# Reading a Nanobody's Interface with Shikimate Kinase, One Design at a Time

Our target was shikimate kinase from a Candidatus Lambdaproteobacteria bacterium, an enzyme of the pathway that makes aromatic amino acids in microbes and plants. The binder was a nanobody. Everything here, structures and outcomes alike, was computed from modeled complexes; nothing was measured, and whether any design really binds is unknown.

Target sequence: MNVVLVGFMASGKSSVGKRVARRLGYSFLDTDHFIEAELGCTISEIFAIQGEPYFRMLETRLLQNLPRLENHVIATGGGIVTTPGNMELLKRIGVVVFLNAEREDIISRLERDTRRPMVQGGDLRERVTTLLDKRLPLYREADVIVNTAGCSVNQTASEVLRQVARRLPELPLHATSRGARTRRGTRTDAAAPAESP

Starting nanobody: QVQLVESGGGLVQPGGSLRLSCAASGFTQHDYVDSWVRQAPGEGFEWVSSIGKDNITFDGDSAKGRFTTSRDDAKNTLYLQMSNLQPEDTGVYYCATHDPSGYLYDLASWGQGTQVTVSS

Modelled complex:
Amino acid sequence: MNVVLVGFMASGKSSVGKRVARRLGYSFLDTDHFIEAELGCTISEIFAIQGEPYFRMLETRLLQNLPRLENHVIATGGGIVTTPGNMELLKRIGVVVFLNAEREDIISRLERDTRRPMVQGGDLRERVTTLLDKRLPLYREADVIVNTAGCSVNQTASEVLRQVARRLPELPLHATSRGARTRRGTRTDAAAPAESP
Amino acid sequence: QVQLVESGGGLVQPGGSLRLSCAASGFTQHDYVDSWVRQAPGEGFEWVSSIGKDNITFDGDSAKGRFTTSRDDAKNTLYLQMSNLQPEDTGVYYCATHDPSGYLYDLASWGQGTQVTVSS
């Protein structure tokens, strides 16, 4: 069985996903990083060279190959749900969890990210609000919704585990408690390129 | 302001040819990454090809050897020349365009699509 995380960029999917994976004894996969490794270039480079529709095709092809995975937590790109049919593919892969971050938290994280280009031709707040509002109905089709407001990464991971355990009663009960030490999984550098939009 | 209008679709017999056009307005299409995308009945989107800076093209598996993507800068128009069409090529063909500047949330804009039907 797998756990799949969906949600807007900067909603904590990778950080929470790694914590959930450690506590379950599962492997962790980030779809954006997987695609980057396969092509040898960043998401921004893929968009700039081959375009967004090409990237969305790569996402769908990846999802079509993932049903053979077991015991994975899979963090997905923010736009993966926008491609018709992808939510159904995600649900075949595992339990789909929407990490519902507040708009203000998303904006704050994006504003502080010095590795992303400055937004040109528009207000970051307006762009985030428009895109998030458009996508929110798609995210809400997930099996589980976890609100992240006022929660640390560890608290959010605990809530994900609690909700997933209710759907997967065969999971070990000890997986819902605090796991091994987290210091090695708490890298704070944001060297990775921006998440896919 | 960005507008894309596809045309040139229609009914064609297997082995036939069609030329699709995508007229752009509100931007200079040559400066963007433009794509052809298709959707067969009851299926998801399939990337067909892209054309980017300096008119460098990238072809999907369905396009290699049969389809040619080009742009006419004077007309601000993207083309897809399709040859040796087969029933599997049936679908709605869209053009899409993306500003390659790397700006946050500058996602592709799409046209309305043009129907291609390959049937005997």

Numbers run sequentially along each chain, not by an antibody scheme.

In the starting model, the nanobody sat against a target helix running through F47, A48, I49 and Q50, then G51 and the next helix, with E52, P53, Y54 and M57. From CDR1, V33 touched Q50 and G51, and S35 touched P53. In CDR2, the S50 side chain hydrogen-bonded to the backbone of Q50, while F58 lay on I49 and Q50. CDR3 did the rest: H98 met F47, Y105 reached M9, L110, L124 and R127, D106 formed a salt bridge with R127, and L107 rested on E52, L131 and P197. The backbone of A108 hydrogen-bonded to E52.

Each design below was built on the best design so far and compared with it. Try guessing each outcome from the mutations.

## Design 1: V33I + S35R + D106E

Two mutations fell in CDR1 and one in CDR3. The design was computed to be strongly unfavorable, so the start remained the best design so far. Before the change, V33 touched the target's Q50 and G51, S35 touched P53, and D106 paired with R127. The new complex had no placement reliable enough to read contacts from. D106E kept its negative charge, whereas S35R put a long, charged chain where a small one had been, which may have fitted poorly. The three mutations cannot be separated.

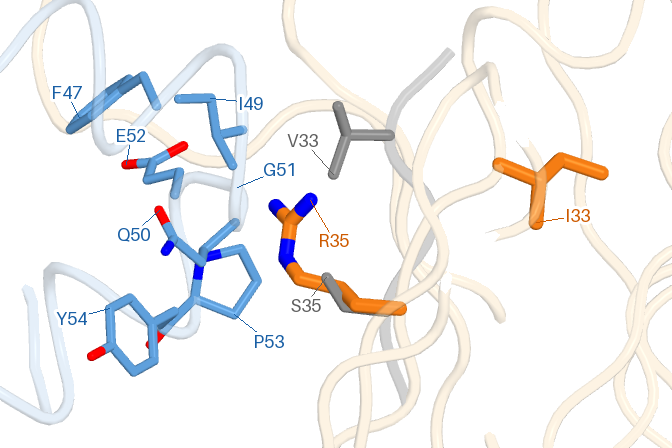
V33I and S35R, old side chains gray and new ones orange, laid onto the earlier design's pose, with target residues including Q50, G51 and P53 in blue. Only one of the repeated predictions is pictured each time, with dashes for its possible hydrogen bonds; the text follows the consensus of the predictions, so the two can differ.

## Design 2: L107E

This single mutation in CDR3 came out far ahead in the prediction and became the best design so far. L107 had made greasy contact with the target's E52, L131 and P197. E107 still touched L131 but now formed salt bridges with K134 and R135. The likely reason is charge: a negative side chain suits a patch with two positive ones. There was a blemish, since E107 also sat near the target's E52, another negative group. Nearby, the binder's W110 gained P53 as W47 lost it.

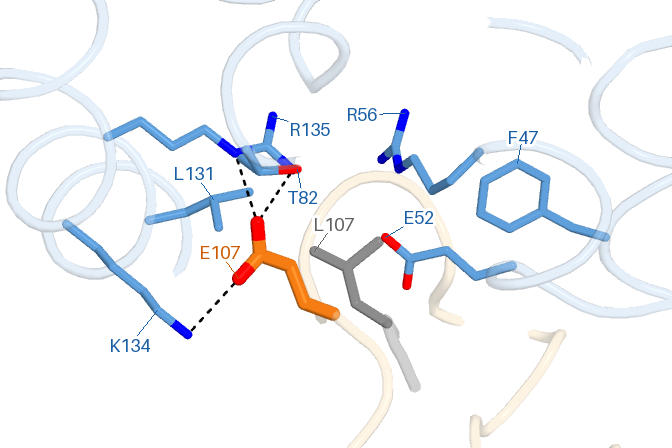
L107E beside target residues E52, L131, K134 and R135.

## Design 3: F58Y + H98N

One mutation was in CDR2, the other in CDR3. The pair came out ahead in the prediction and was carried forward. Y58 lay on the target's I49 and Q50, where F58 had touched only Q50 in the previous best. H98 had made only faint contact with F47 and E52; the N98 side chain hydrogen-bonded to the backbone of both and also touched G51. A small polar side chain plausibly suits exposed backbone, though the two mutations' shares are unknown. E107 was also no longer crowded against E52.

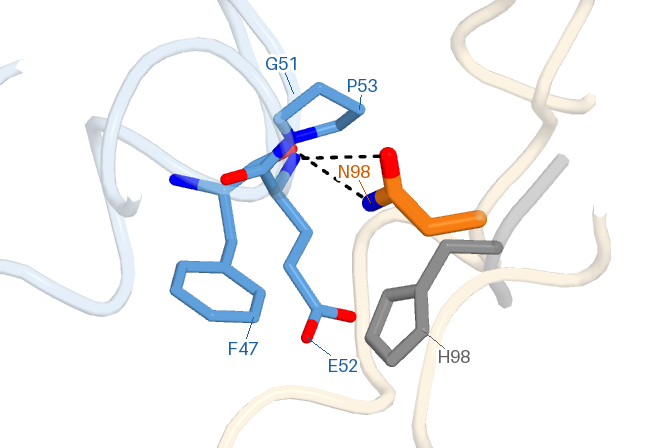
H98N beside target residues F47, G51, E52 and P53.

## Design 4: Q29L + N98H + Y105L

Here CDR1 changed once and CDR3 twice. The design came out behind in the prediction and was set aside. Position 29 had no lasting target contact before or after. H98 touched F47 and E52 but lost the hydrogen bonds N98 had made to their backbone. L105 kept M9, R127 and V128, lost L124 and gained F8. Elsewhere, Y103 let go of F47, and E107 again came near E52. These contacts do not single out a cause.

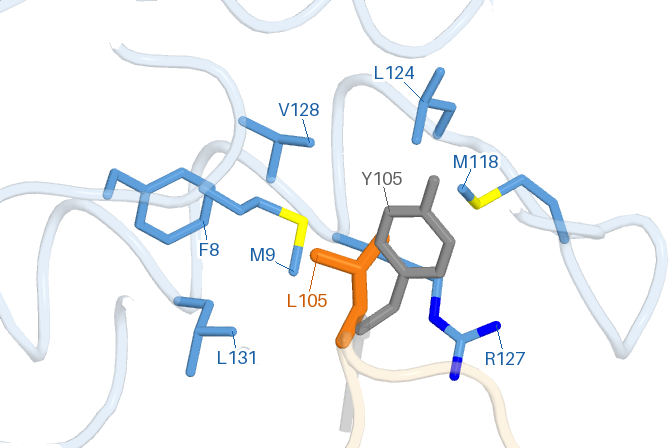
Y105L beside target residues including F8, M9, L124, R127 and V128.

## Design 5: S35G + Y58V + Y105W

This design changed all three CDRs, one mutation in each. It was computed to be strongly unfavorable, and the best design so far stood. S35 had touched the target's P53, Y58 had covered I49 and Q50, and Y105 had rested on M9, L124, R127 and V128. The model did not settle on a trustworthy pose, so the replacements' contacts are unknown. Glycine has no side chain to offer P53, which may have hurt, but nothing here isolates it from the other two.

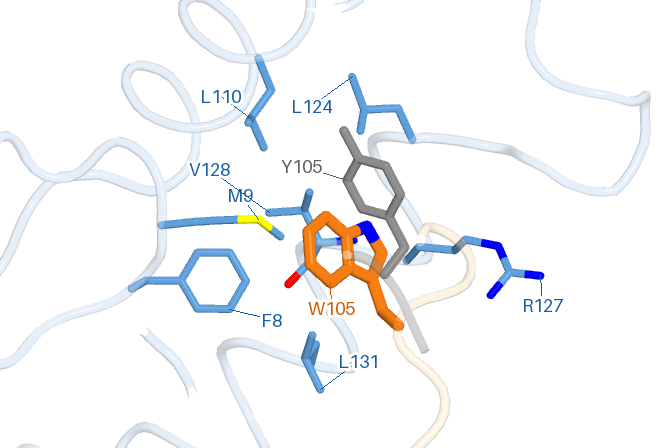
Y105W, laid onto the earlier design's pose, beside target residues including M9, L124, R127 and V128.

## Design 6: S35W + N98Y

The same CDR1 position changed again, now with position 98 in CDR3. The prediction put this design far behind, and it was not kept. S35 had touched the target's P53, and N98 had hydrogen-bonded to the backbone of F47 and E52. Neither new contact could be read with confidence. Both replacements were large aromatics in place of small polar residues, so crowding is a reasonable suspicion, without saying which mutation mattered more.

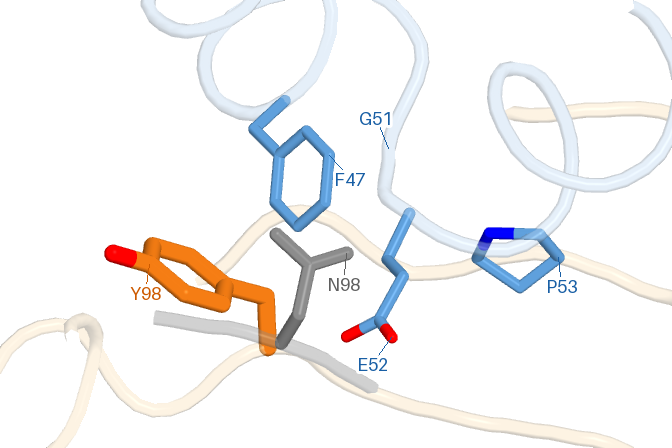
N98Y, laid onto the earlier design's pose, beside target residues F47, G51, E52 and P53.

## Design 7: S50E + Y103E

Two glutamates went in, one in CDR2 and one in CDR3. The result was computed to be strongly unfavorable, leaving the best design so far unchanged. S50 had hydrogen-bonded to the backbone of the target's Q50, while Y103 had lain on I43, S44 and F47. No dependable pose emerged. A charged glutamate is a poor substitute for an aromatic ring against I43 and F47, which may be part of the story; the S50 mutation may be another.

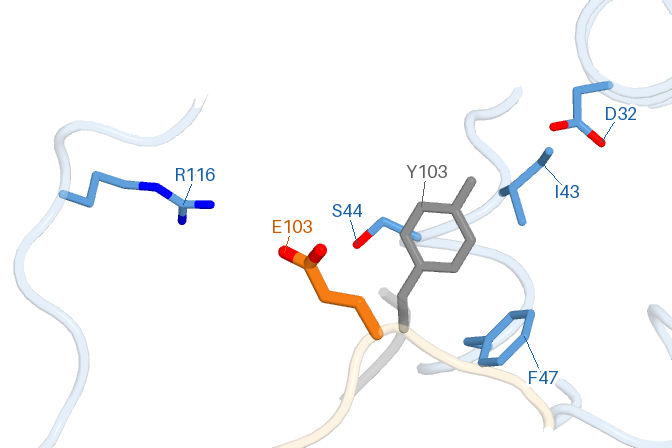
Y103E, laid onto the earlier design's pose, beside target residues including I43, S44 and F47.

## Design 8: Y58T + G102Y + L104Y

One mutation trimmed CDR2; two added tyrosines to CDR3. Together they came out ahead in the prediction, giving a new best design so far. T58 kept Q50 but lost I49. Y102 reached R127, where G102 had made no steady contact. L104 had touched only M9; Y104 touched M9, R116, P117 and P197, and its side chain hydrogen-bonded to the backbone of E195. Tyrosine's broad ring and polar end plausibly suit that mixed surface. N98 kept its bond to E52 but lost the one to F47. Credit belongs to the set.

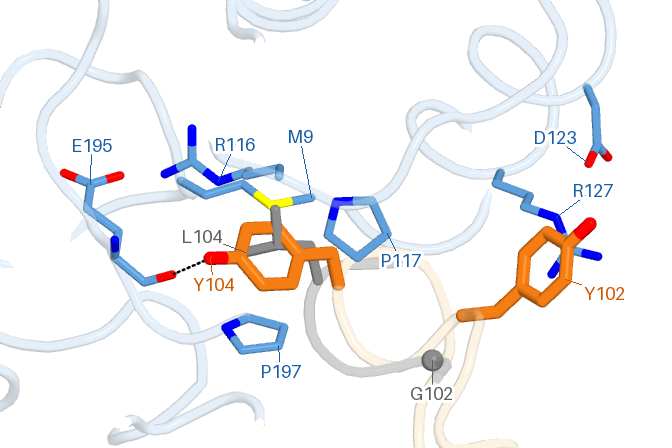
L104Y and G102Y beside target residues including M9, R116, P117, R127 and E195.

## Design 9: N98H + Y102D + Y105L

All three mutations were in CDR3. The prediction showed essentially no change, so the best design so far was retained. H98 hydrogen-bonded to the backbone of F47 instead of E52. L105 kept M9, R127 and V128 but lost V119 and L124. D102 formed a salt bridge with the target's R127, just as the binder's D106 lost its own. That exchange of one negative partner for another may help explain the level result.

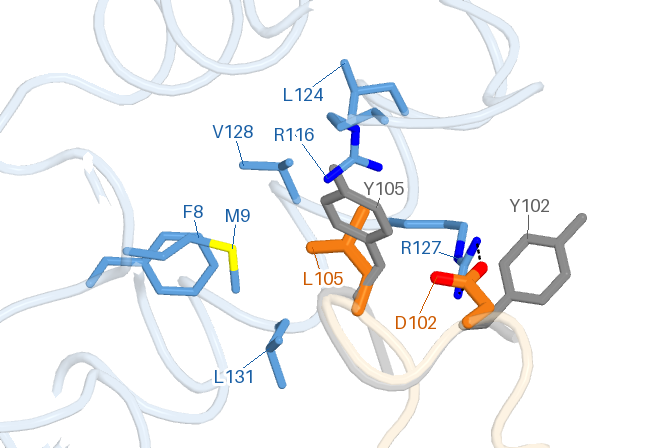
Y105L and Y102D beside target residues including M9, L124, R127 and V128.

## Design 10: S50D

This was a lone mutation in CDR2. It was computed to be strongly unfavorable and was dropped. The S50 side chain had hydrogen-bonded to the backbone of the target's Q50 and rested against that residue. With D50, the model offered no pose worth interpreting. Aspartate is only modestly larger than serine but carries a full negative charge, so charge is the likelier problem at this spot.

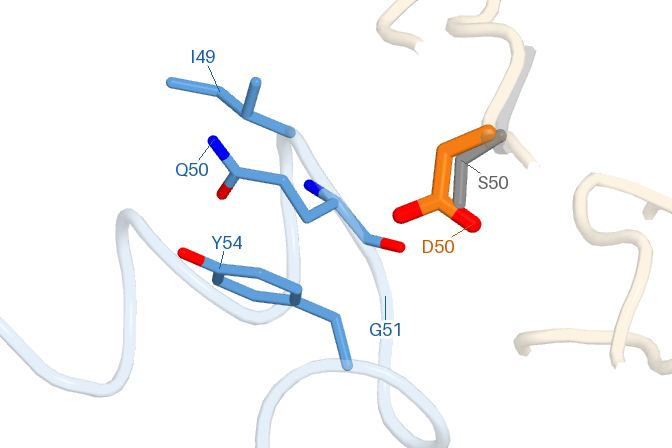
S50D, laid onto the earlier design's pose, beside target residues I49, Q50, G51 and Y54.

## Design 11: N98H + Y105L + D106S

Again, all three mutations were in CDR3. The design was computed to be neither favorable nor unfavorable, and the best design so far stayed. H98 and L105 largely held their places, with L105 losing only V119. S106, being uncharged, could not keep D106's salt bridge with the target's R127, and made only slight contact with E52 and L131. E107 gained contact with K134, while F45 lost P84. The lost salt bridge carried no visible net cost in this company.

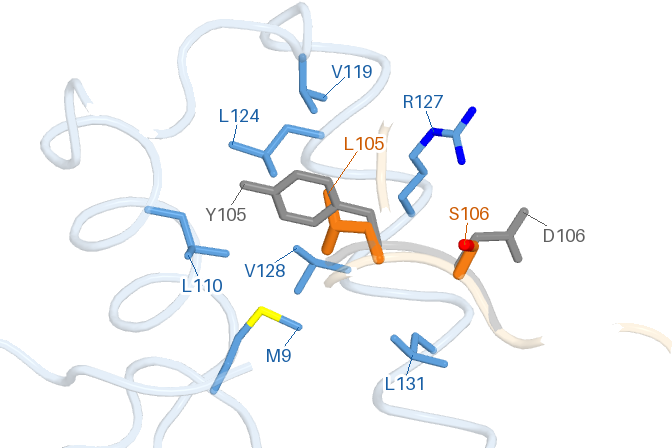
Y105L and D106S beside target residues including M9, L124, R127 and L131.

## Design 12: S35F

Position 35 in CDR1 now changed alone. The design came out far behind in the prediction and was not carried forward. F35 still touched the target's P53, as S35 had. Around it, however, V33 lost G51, F45 lost P84 and A108 lost its contact with E52. Phenylalanine is much bulkier than serine, so it probably disturbed the fit around it.

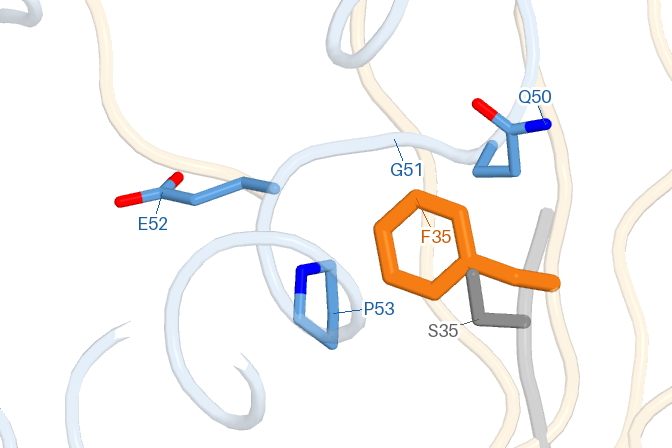
S35F beside target residues Q50, G51, E52 and P53.

## Design 13: S50R + N98D

CDR2 and CDR3 each received a charge, one positive and one negative. The pair was computed to be strongly unfavorable, and the best design so far held. S50 had bonded to the backbone of Q50, and N98 to that of E52. The modeled pose was too uncertain to show what replaced those bonds. D98 would bring negative charge toward the target's negative E52, a possible penalty, but R50 changed too.

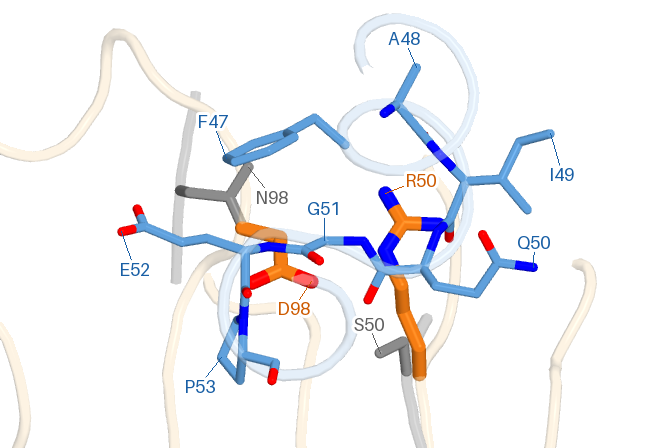
N98D and S50R, laid onto the earlier design's pose, beside target residues including F47, Q50 and E52.

## Design 14: Y103W

This mutation swapped one CDR3 aromatic for another. The prediction barely distinguished the two, so the best design so far was kept. Y103 had touched the target's S44, F47, P117 and P197; W103 kept all but P117 and added I43. Y105 lost M9. Both side chains offer a broad aromatic face, which probably explains the tie.

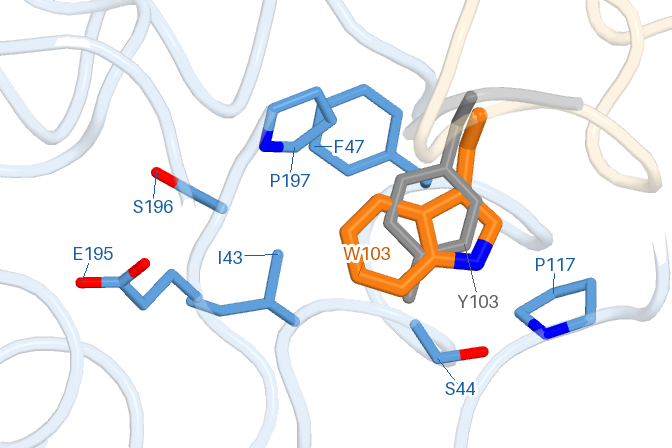
Y103W beside target residues including I43, S44, F47, P117 and P197.

## Design 15: Y102G + E107D

Both mutations shortened side chains in CDR3. The design came out level in the prediction and did not replace the best design so far. G102 gave up Y102's contact with R127. D107 kept the salt bridge with R135 but lost K134 and L131, and came near the negative E52. N98 regained its bond to the F47 backbone. Aspartate has glutamate's charge on a shorter chain, which plausibly preserved part of the pairing.

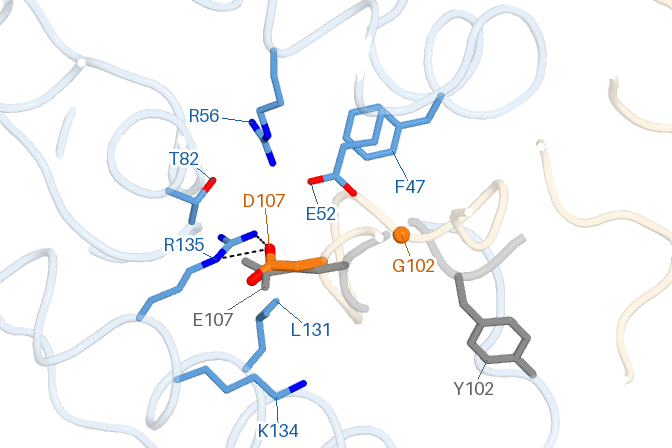
E107D and Y102G beside target residues including E52, L131, K134 and R135.

## Design 16: Y104N + Y105R + D106M

Three neighbors in CDR3 changed together. The design came out behind in the prediction, and the best design so far survived. N104 made only faint contact with G121 and R127, losing Y104's reach to M9, R116, P117, E195 and P197. R105 had no steady target contact. M106 touched R127 but could not form D106's salt bridge. Bringing a positive arginine toward the target's positive R127 may have counted against the set.

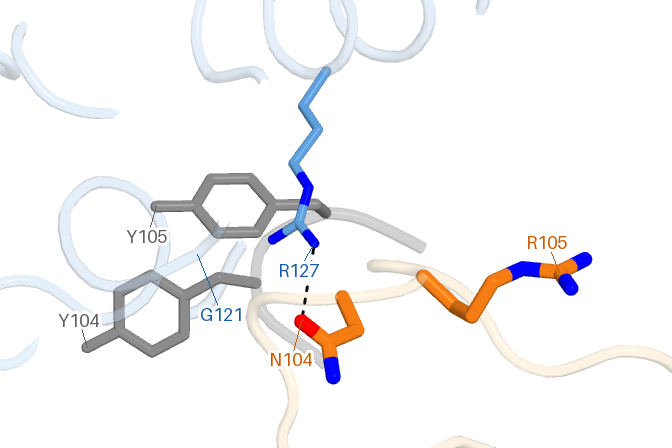
Y105R and Y104N beside target residues G121 and R127, with the old binder laid onto the new pose.

## The design left standing

The overall best was Design 8, which carries F58T, H98N, G102Y, L104Y and L107E relative to the start. It was computed to be far more favorable than the starting design, with a confident predicted interface.

Final nanobody: QVQLVESGGGLVQPGGSLRLSCAASGFTQHDYVDSWVRQAPGEGFEWVSSIGKDNITTDGDSAKGRFTTSRDDAKNTLYLQMSNLQPEDTGVYYCATNDPSYYYYDEASWGQGTQVTVSS

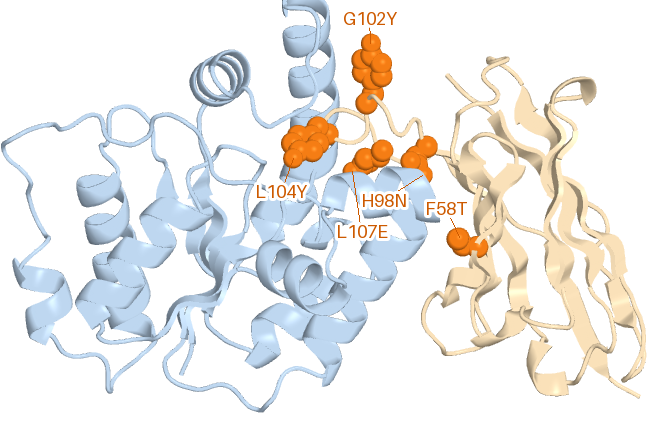
The whole final complex, target pale blue and binder pale orange, with side chains that differ from the start as orange spheres.

## What this target wants from a binder

The clearest lesson is at position 107, where the predictions favor a negative side chain facing the target's K134 and R135. Glutamate did this alone; aspartate held level in company.

Positions 35 and 50 are where the predictions favor leaving serine in place. Phenylalanine at 35 and aspartate at 50 each failed alone in the model, and every other replacement there sat in a design that fell far behind. Avoid bulk at 35, beside P53, and charge at 50, beside Q50.

Position 103 wants a broad aromatic against F47 and P197: tyrosine and tryptophan were predicted to be equivalent. At 104, tyrosine is favored for its reach from M9 to E195, though only combined designs support it. At 105, tyrosine or leucine can cover M9 and R127; arginine and tryptophan appeared only in losing combinations.

At 98, a small polar asparagine is a sensible choice near F47 and E52, with histidine sometimes tolerated. Positions 58, 102 and 106 look more forgiving, but their mutations never came alone, so hold those readings loosely.